Changing a nanobody against Coxiella burnetii GlpE

The target is the thiosulfate sulfurtransferase GlpE from Coxiella burnetii.

Target sequence: MMYKQISHLEAWELVKKRDIVIADVRDQDSYEEEHIANALHLSMAKLQEYSEKADKEKPVLVYCYHGISSQSVAQHLVEQGFKEVYSLIGGFETWKAHHPTSDANKN

Starting nanobody, numbered sequentially rather than by an antibody scheme: EVQLVESGGGLVQPGRSLTLSCAASGFTFTDYNMGWYRQAPGKQRELVAAILRFATIYADSVKGRFTISRDNAKNSIYLQMNSLRPEDTALYYCAAQEFGGRTIYWGQGTQVTVSS

The two are predicted to dock like this:
């Protein structure tokens, strides 16, 4: 099973229509400053535990800053048995120019 | 100070091979994603290949022809470029980014020219 790369427009439709996990794999400070609304912070240090304990039937959208390193995490999740995994083309930098974000206080 | 030094560029005929090298210093090499980007005149810099923490990825245009490799003992990455085409002509950059990090560090670039 392979992950899929999706555009920010496709990702926006996915988020509005599906119950999915949005996984931010950037550093903690960047996540706290501003992230995709409702995103879970999934640091590299926490990735092993997440992959062992999470509901693998639930779709996951993985993103980073620019959409490159998230491909690696998405591939890893597929290899750990996750059924539906996406990597966001353009990462957070593209998303924030077009779509809602929040900070650590959910504003 | 992060330093990335590319070498191995040159003028080659179509269909031939070339190996690029990048020597890295100034950071813990195994904590970084490493990759090659290229920029042709008048075009945006584009990813060619990267060795990431859990995967190696390639641009569609180079799959099956180019191979990226990593030698942690030498703090180096390489790009083996086979079946070169004129469209591969570009300035090739080594790039480094810490896992989860924001900043991409760049080398000075090495020119590859594929011409009859």
């Amino acid at each position: 099973m392979m992950y899929k790369q999706i555009s920010h427009l496709e990702a926006w439709e996915l988020v509005k229509k599906r119950d999915i996990v949005i996984a931010d794999v950037r550093d903690q400070d960047s996540y706290e400053e501003e992230h995709i609304a409702n995103a879970l912070h999934l640091s590299m240090a926490k990735l092993q535990e997440y992959s062992e304990k999470a509901d693998k039937e639930k779709p996951v959208l993985v993103y980073c800053y620019h959409g490159i390193s998230s491909q690696s995490v998405a591939q890893h999740l597929v290899e750990q048995g996750f059924k539906e995994v996406y990597s966001l083309i353009g990462g957070f930098e593209t998303w924030k120019a077009h779509h809602p974000t929040s900070d650590a206080n959910k504003n | 100070e992060v330093q990335l030094v590319e070498s191995g560029g040159g003028l080659v005929q179509p269909g031939r091979s070339l190996t690029l090298s990048c020597a890295a210093s100034g950071f813990t090499f195994t904590d970084y994603n490493m990759g090659w980007y290229r920029q042709a005149p008048g075009k945006q810099r584009e990813l060619v290949a990267a060795i990431l923490r859990f995967a190696t990825i390639y641009a569609d245009s180079v799959k099956g022809r180019f191979t990226i490799s990593r030698d942690n003992a030498k703090n180096s990455i390489y790009l083996q470029m086979n079946s070169l085409r004129p469209e591969d002509t570009a300035l090739y950059y080594c790039a480094a980014q810490e896992f989860g990090g924001r900043t991409i560090y760049w080398g000075q670039g090495t020119q590859v020219t594929v011409s009859s």

All structures and binding outcomes here are computed predictions, and none comes from an experiment.

What happens when the binder's Thr30, a CDR1 residue with no lasting target contact, changes to Ser? The predicted effect is neutral, and the starting design remains the incumbent, the best so far. Ser30 also finds no partner, so the missing methyl group probably matters little here.

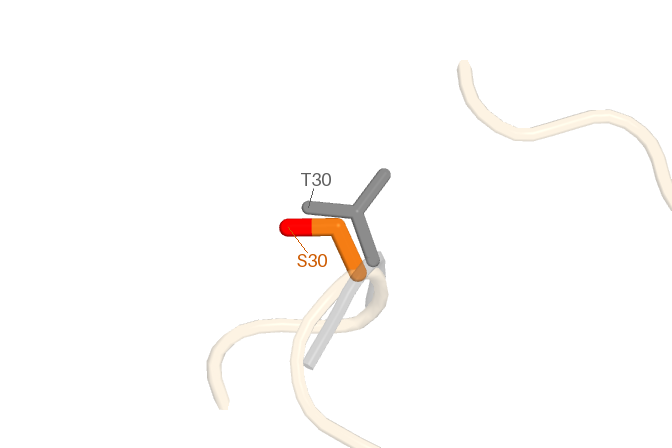
Binder Thr30 to Ser, with the old side chain gray and the new one orange; target residues, blue in close-ups, are too distant to appear. The close-ups each come from a single predicted structure, whose polar contacts are dashed; only those that persist from model to model count as bonds in the text.

What about Leu52 to Gly and Thr56 to Ala in CDR2, with Arg102 to Lys in CDR3? Leu52 rests against the target's Ile68 and Ser72, Thr56 has no regular partner, and Arg102 lies against target Tyr65. The design ranks about the same, so the incumbent stays. Gly52 gives up the leucine's contacts, Ala56 grazes target Gln75, and Lys102 still meets Tyr65. Binder Ile57 reaches the target's Gln71 and Ser72, which may offset the losses.

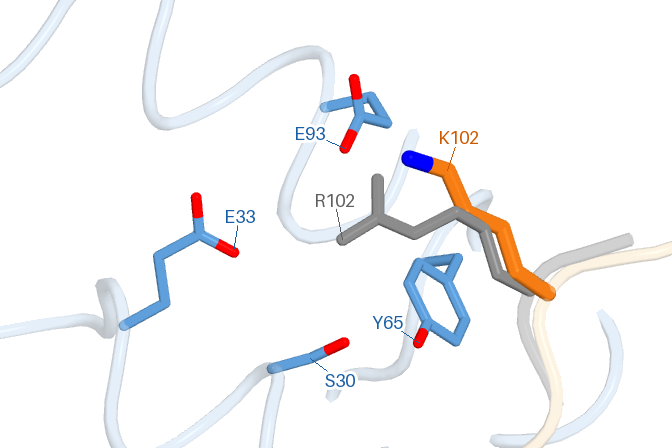
Binder Arg102 to Lys, with target Ser30, Glu33, Tyr65 and Glu93.

How does CDR3 respond to Phe99 to Ser, Gly100 to Arg and Gly101 to Ile? Phe99 and Gly101 lightly touch the target's Met44 and Tyr65 respectively, while Gly100 shares a backbone-to-backbone hydrogen bond with target Asp27. The set is computed to be highly unfavorable, and the binder can no longer be placed reliably. Glycine permits tight turns and close approaches, so bulky replacements may distort the loop, though losing the aromatic ring could also matter.

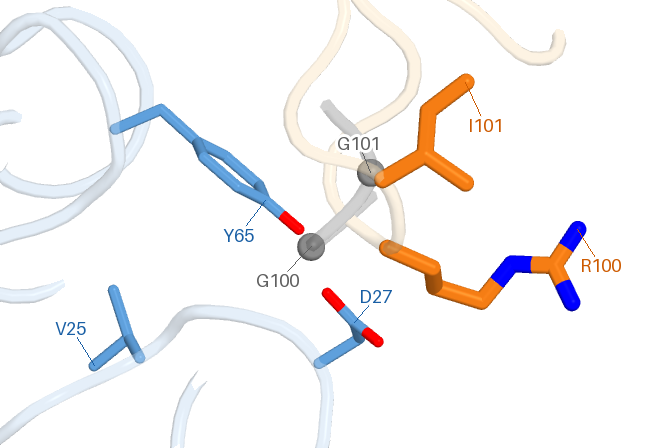
Binder Gly100 to Arg and Gly101 to Ile, with target Val25, Asp27 and Tyr65.

What follows from Leu52 to Gly, Arg53 to Pro and Ile104 to Met? Leu52 sits against target Ile68 and Ser72, Arg53 skims target Met44 and Ser72, and Ile104 in CDR3 just reaches target His66. This design ranks slightly better and becomes the incumbent. The binder shifts, bringing its Pro53 and Phe54 against target Met44, its Ala55 against His76 and its Ile57 against Gln71. Phe54 loses its hold on Ser72, and neither Gly52 nor Met104 keeps a firm contact. A flexible glycine beside a rigid proline may reshape CDR2, but the trial isolates no single change.

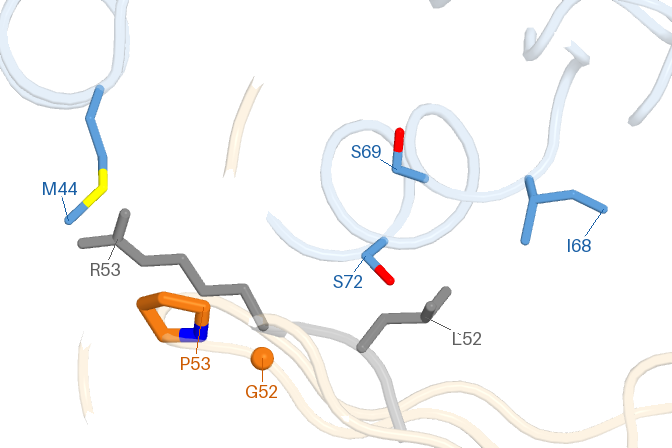
Binder Leu52 to Gly and Arg53 to Pro, with target Met44, Ile68, Ser69 and Ser72.

How do Ala55 to Ile and Thr56 to Ser fare? Ala55 now nestles against the target's Gln75 and His76, and Thr56 brushes Gln75. The predicted effect is strongly negative, with no dependable placement of the binder. A branched isoleucine may be too large where a methyl group meets the target helix, although Ser56 could share the blame.

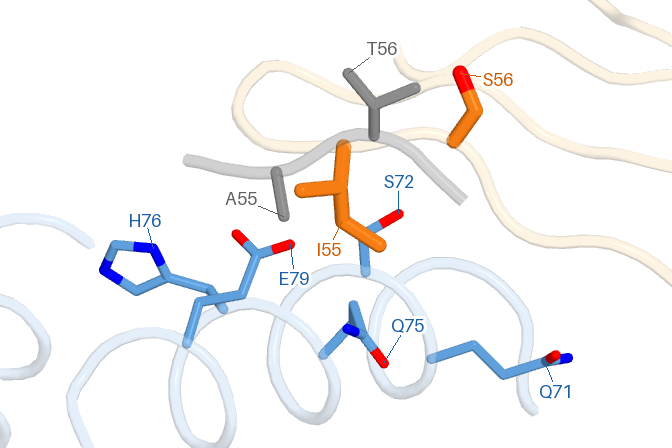
Binder Ala55 to Ile and Thr56 to Ser, with target Gln71, Ser72, Gln75, His76 and Glu79.

What comes of Thr30 to Ser with Arg102 to Lys? Thr30 remains clear of the target, while Arg102 lies against target Tyr65 and now forms a salt bridge with target Glu93. The ranking is essentially unchanged, and neither change is kept. Lys102 retains the Tyr65 contact without the salt bridge, suggesting that the charge pair contributes little.

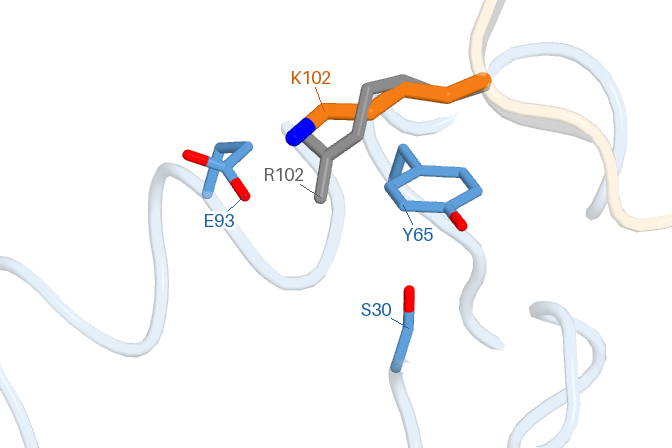
Binder Arg102 to Lys, with target Ser30, Tyr65 and Glu93.

What if CDR3 takes Phe99 to Leu, Gly100 to Trp and Arg102 to Val? Phe99 occupies a largely hydrophobic patch formed by target Ser43, Met44, Leu47 and Val73. Gly100 bonds to the backbone of target Asp27, and Arg102 meets target Tyr65 and Glu93. The design ranks far worse, and its position on the target is uncertain. Three contact points change together, so crowding by tryptophan is only one plausible cause.

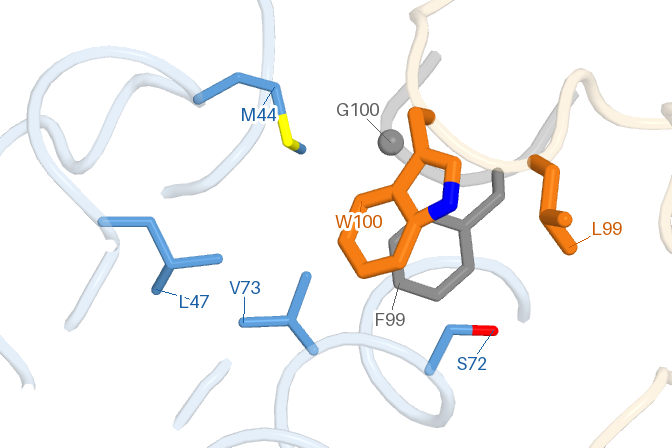
Binder Gly100 to Trp and Phe99 to Leu, with the old binder laid onto the new pose beside target Met44, Leu47, Ser72 and Val73.

How does Thr30 to Ser combine with Thr56 to Ala? Thr30 has no stable partner, and Thr56 only grazes target Gln75. The predicted effect is strongly positive, and both changes enter the incumbent. Ser30 stays clear, Ala56 still grazes Gln75, and binder Ile57 gains a contact with target Tyr3. These contacts hardly explain so large a gain. Alanine may help the reshaped CDR2 settle, but it is not tested alone, and both changes have appeared earlier in neutral trials.

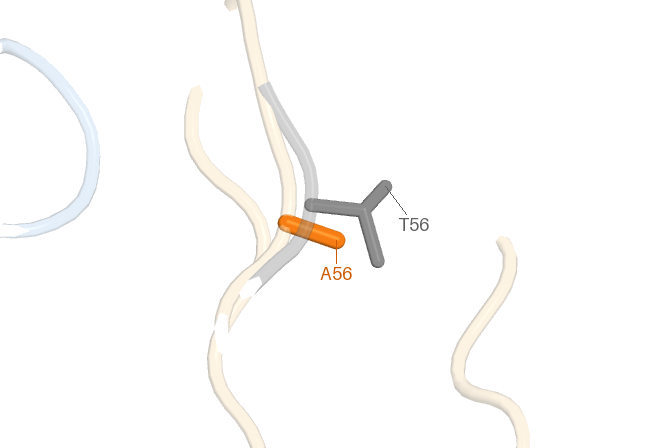
Binder Thr56 to Ala, with no target residue near enough to draw.

What does Arg102 to Lys do alone? The arginine touches target Tyr65 and pairs with target Glu93. The change is computed to be neutral, so Arg102 stays. Lysine again keeps the ring contact and loses the salt bridge, more direct evidence that the bridge is dispensable.

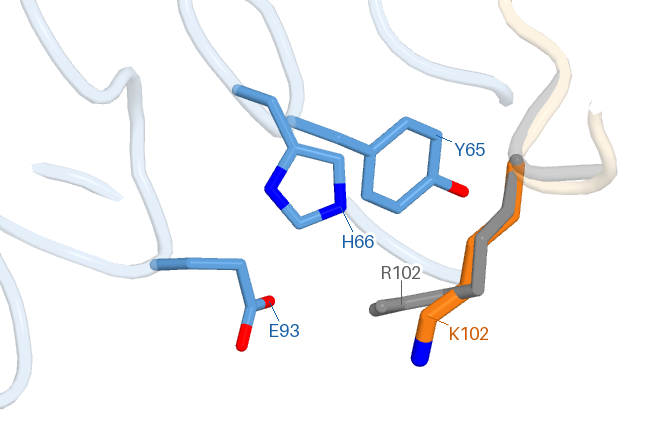
Binder Arg102 to Lys, with target Tyr65, His66 and Glu93.

What happens with Gly52 to Leu and Gly101 to Ile? These glycines make only glancing contact, with target Ser72 and Tyr65 respectively. The pair ranks far worse and yields no trustworthy model of the complex. Both trials containing Ile101 end this way, hinting that CDR3 needs glycine's small size or flexibility there, but the restored leucine may also disturb CDR2.

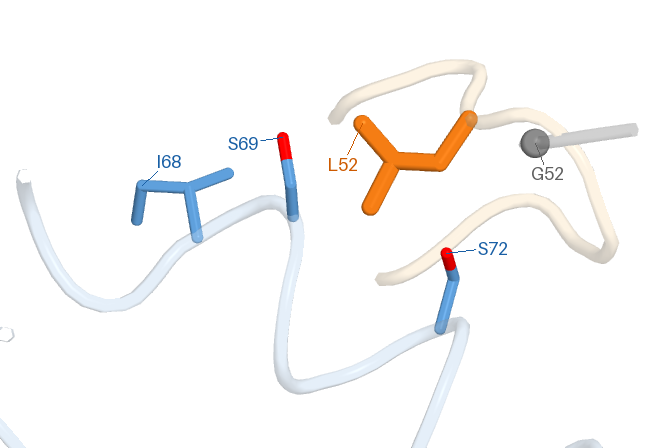
Binder Gly52 to Leu, with target Ile68, Ser69 and Ser72.

How about Asn33 to Asp in CDR1, with Arg102 to Lys? Asn33 just reaches target Ser69, and Arg102 engages target Tyr65 and Glu93. The predicted effect is negative. Binder Asp33 and Gln97 both gain hydrogen bonds to Ser69, and Lys102 keeps only Tyr65, while binder Phe99 loses target Ser43 and Leu47. Since Lys102 alone is neutral, Asp33 is the likelier cause, perhaps because the new polar bonds fail to repay the loosened aromatic packing.

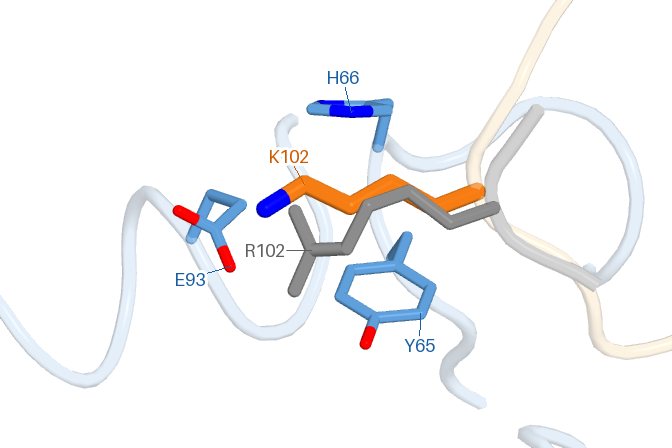
Binder Arg102 to Lys beside target Tyr65, His66 and Glu93.

What results from Asp31 to Phe and Ile57 to Leu? Asp31 in CDR1 skims target Met44, while Ile57 in CDR2 fits against target Tyr3, Gln71 and Gln75. The pair is computed to be very unfavorable, leaving no reliable binding position. Leucine branches farther from the backbone than isoleucine and may fit that surface poorly, or the new ring may crowd the loops around Met44.

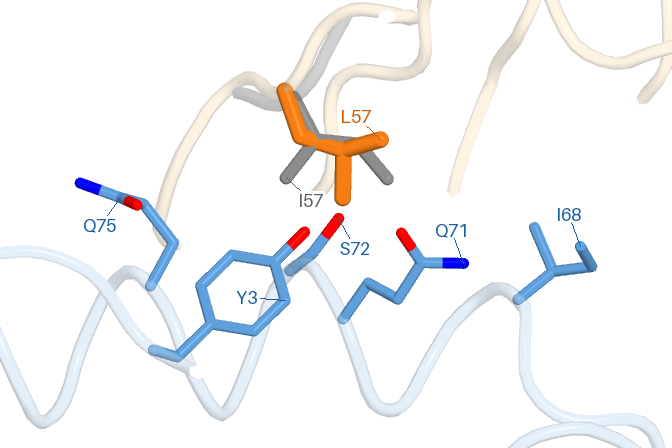
Binder Ile57 to Leu, with target Tyr3, Ile68, Gln71, Ser72 and Gln75.

Where do Pro53 to Arg, Ala56 to Thr and Arg102 to Lys lead? On the target, Pro53 contacts Met44, Ala56 brushes Gln75, and Arg102 meets Tyr65 and Glu93. The design ranks far worse. Arg53 still reaches Met44 and Lys102 still reaches Tyr65, but Thr56 has no lasting contact. Binder Phe54 moves from Met44 toward target Ser72 and Val73, while Ile57 loses target Tyr3 and Phe99 loses target Ser43. CDR2 partly regains its starting contacts, suggesting that Pro53, Ala56 or both support the preferred arrangement.

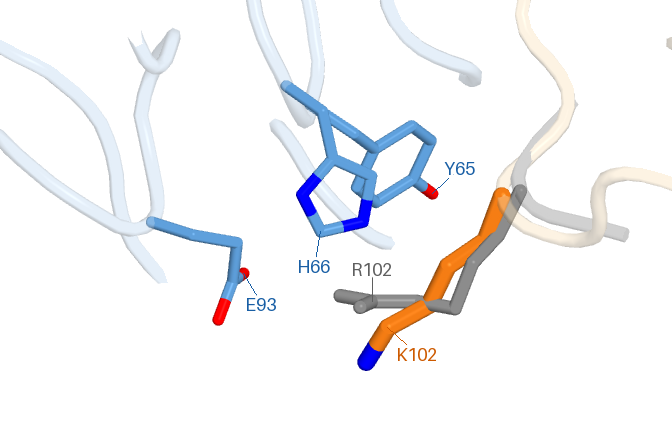
Binder Arg102 to Lys, shown near target Tyr65, His66 and Glu93.

What is the effect of Arg102 to Tyr, replacing the side chain that meets target Tyr65 and Glu93 with an uncharged ring? The design ranks level with the incumbent and is not adopted. Tyr102 lies against target Tyr65 and His66, the salt bridge disappears, and binder Phe99 loses target Ser43. Position 102 apparently can do without positive charge when its side chain still covers Tyr65.

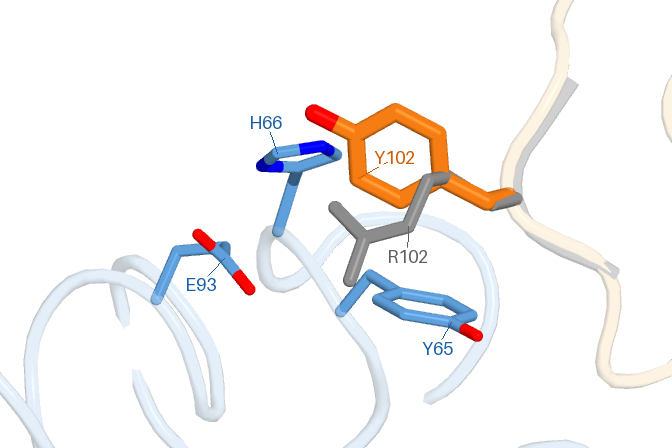
Binder Arg102 to Tyr, with target Tyr65, His66 and Glu93.

How do Gly52 to Leu, Pro53 to Leu and Arg102 to Lys perform? Gly52 grazes target Ser72, Pro53 rests on target Met44, and Arg102 has its usual partners, Tyr65 and Glu93. The combination is computed to be unfavorable. Leu52 contacts target Ser72 and Val73, Leu53 contacts target Met44 and His76, and Lys102 keeps Tyr65. However, binder Phe54 loses the target's Met44, Leu47 and His76. The leucines seem to gain their contacts by displacing a more valuable aromatic ring.

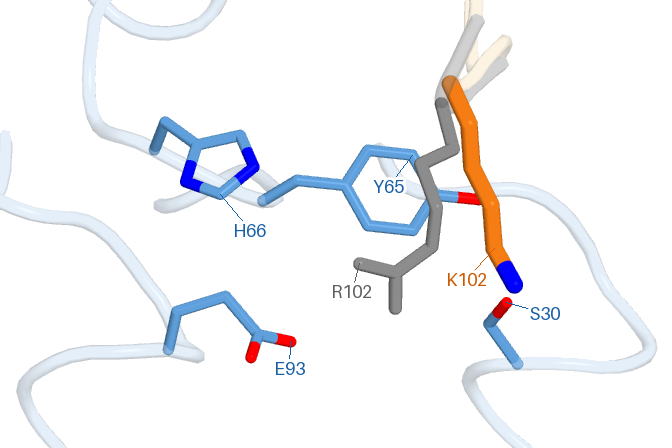
Binder Arg102 to Lys, with target Ser30, Tyr65, His66 and Glu93.

What happens when Glu98, a CDR3 residue without a consistent target contact, changes to Arg? The predicted effect is positive, and Arg98 joins the incumbent. It lightly touches target Asp27, and the backbone of binder Gly100 gains a hydrogen bond to target Tyr65. Swapping a negative charge for a positive one near an aspartate plausibly eases repulsion and helps the loop settle, although no salt bridge appears.

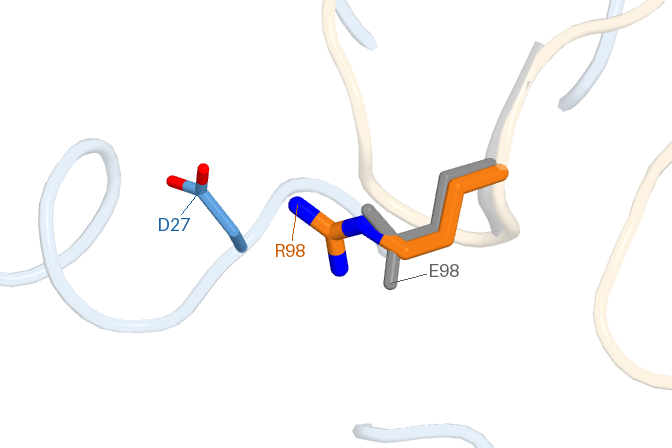
Binder Glu98 to Arg, with target Asp27.

What about the binder changes Ser30 to Thr, Ala55 to Ile and Arg98 to Glu? Ser30 now skims target Met44, Ala55 sits against target Gln75 and His76, and Arg98 brushes target Asp27. The design ranks far worse and has no credible docked position. It undoes the favorable charge swap and repeats the bulky residue at position 55, so several causes may add up.

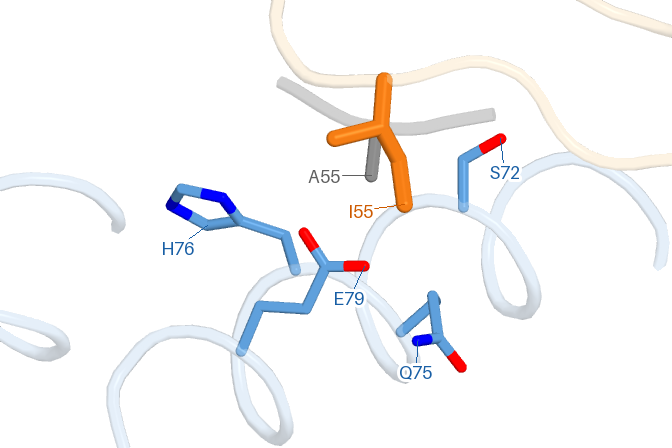
Binder Ala55 to Ile, with target Ser72, Gln75, His76 and Glu79.

How does Phe99 to Tyr fare alongside Arg102 to Lys? Phe99 contacts the target's Ser43, Met44, Leu47 and Val73, and Arg102 contacts its Tyr65 and Glu93. The predicted effect is negative. Tyr99 adds a hydrogen bond to the backbone of target Leu42 and keeps most of the patch but loses Val73, while Lys102 retains Tyr65. Given that lysine alone is neutral, the hydroxyl is the likely problem: it may shift the ring or be costly to bury.

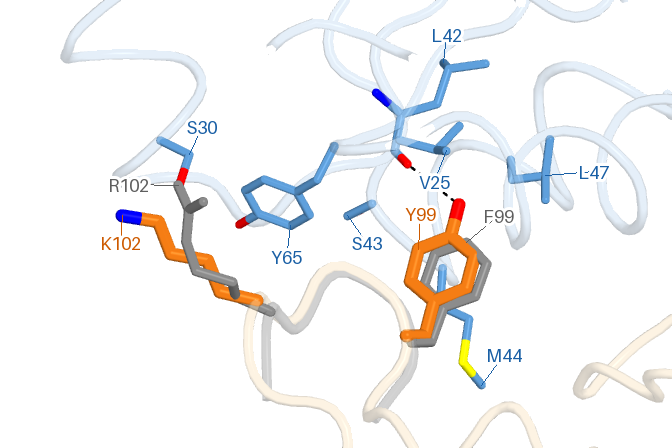
Binder Phe99 to Tyr and Arg102 to Lys, with target residues including Leu42, Ser43, Met44, Leu47 and Tyr65.

What follows from Pro53 to Ala, Ala55 to Ile and Arg102 to Lys? On the target, Pro53 meets Met44, Ala55 meets Gln75 and His76, and Arg102 meets Tyr65 and Glu93. The set is computed to be strongly unfavorable. Ala53 keeps Met44 and Lys102 keeps Tyr65, while Ile55 touches target Gln75 and Glu79 and hydrogen-bonds through its backbone to Ser72. Despite some gains elsewhere, binder Phe54, Ile57 and Phe99 lose target Met44, Tyr3 and Val73 respectively. Added bulk at 55, lost rigidity at 53 or both may move the loops out of position.

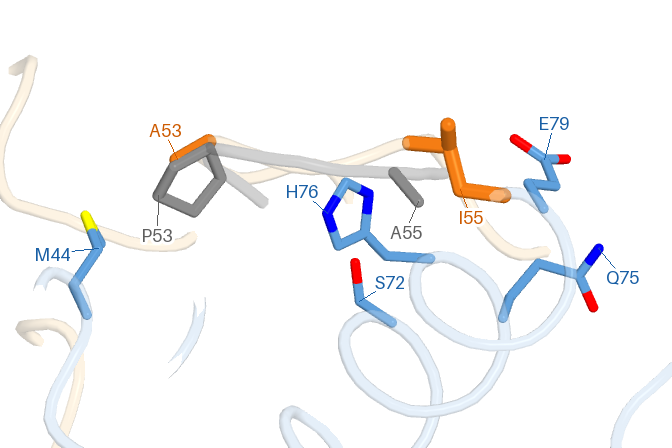
Binder Ala55 to Ile and Pro53 to Ala, with target Met44, Ser72, Gln75, His76 and Glu79.

The best design overall carries Thr30 to Ser, Leu52 to Gly, Arg53 to Pro, Thr56 to Ala, Glu98 to Arg and Ile104 to Met. It ranks far better than the start, and its interface is predicted with confidence.

Final sequence: EVQLVESGGGLVQPGRSLTLSCAASGFTFSDYNMGWYRQAPGKQRELVAAIGPFAAIYADSVKGRFTISRDNAKNSIYLQMNSLRPEDTALYYCAAQRFGGRTMYWGQGTQVTVSS

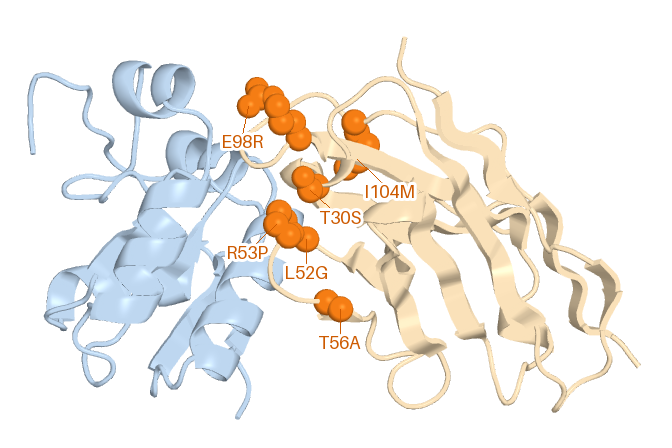
The whole final complex, with the target pale blue, the binder pale orange and the side chains that differ from the start as orange spheres.

The predictions favor a binder that covers the target's hydrophobic Met44 and Leu47 with phenylalanines at positions 54 and 99. In CDR2, they favor Gly52 followed by Pro53 against target Met44, a small Ala55 against target Gln75 and His76, alanine at 56, and Ile57 against target Tyr3 and Gln71. In CDR3, they favor arginine over glutamate at 98 and glycines at 100 and 101, with the Gly100 backbone bonding to target Asp27 and Tyr65. Position 102 covers Tyr65 about equally well with arginine, lysine or tyrosine.

The predictions argue against bulk at binder positions 55, 100 and 101, leucine at 52 in the reshaped loop, aspartate at 33 and tyrosine at 99, though all of these are tested only alongside other changes. Against this target, designs that add a hydrogen bond or a hydrophobic contact while dislodging Phe54 or Phe99 tend to rank worse.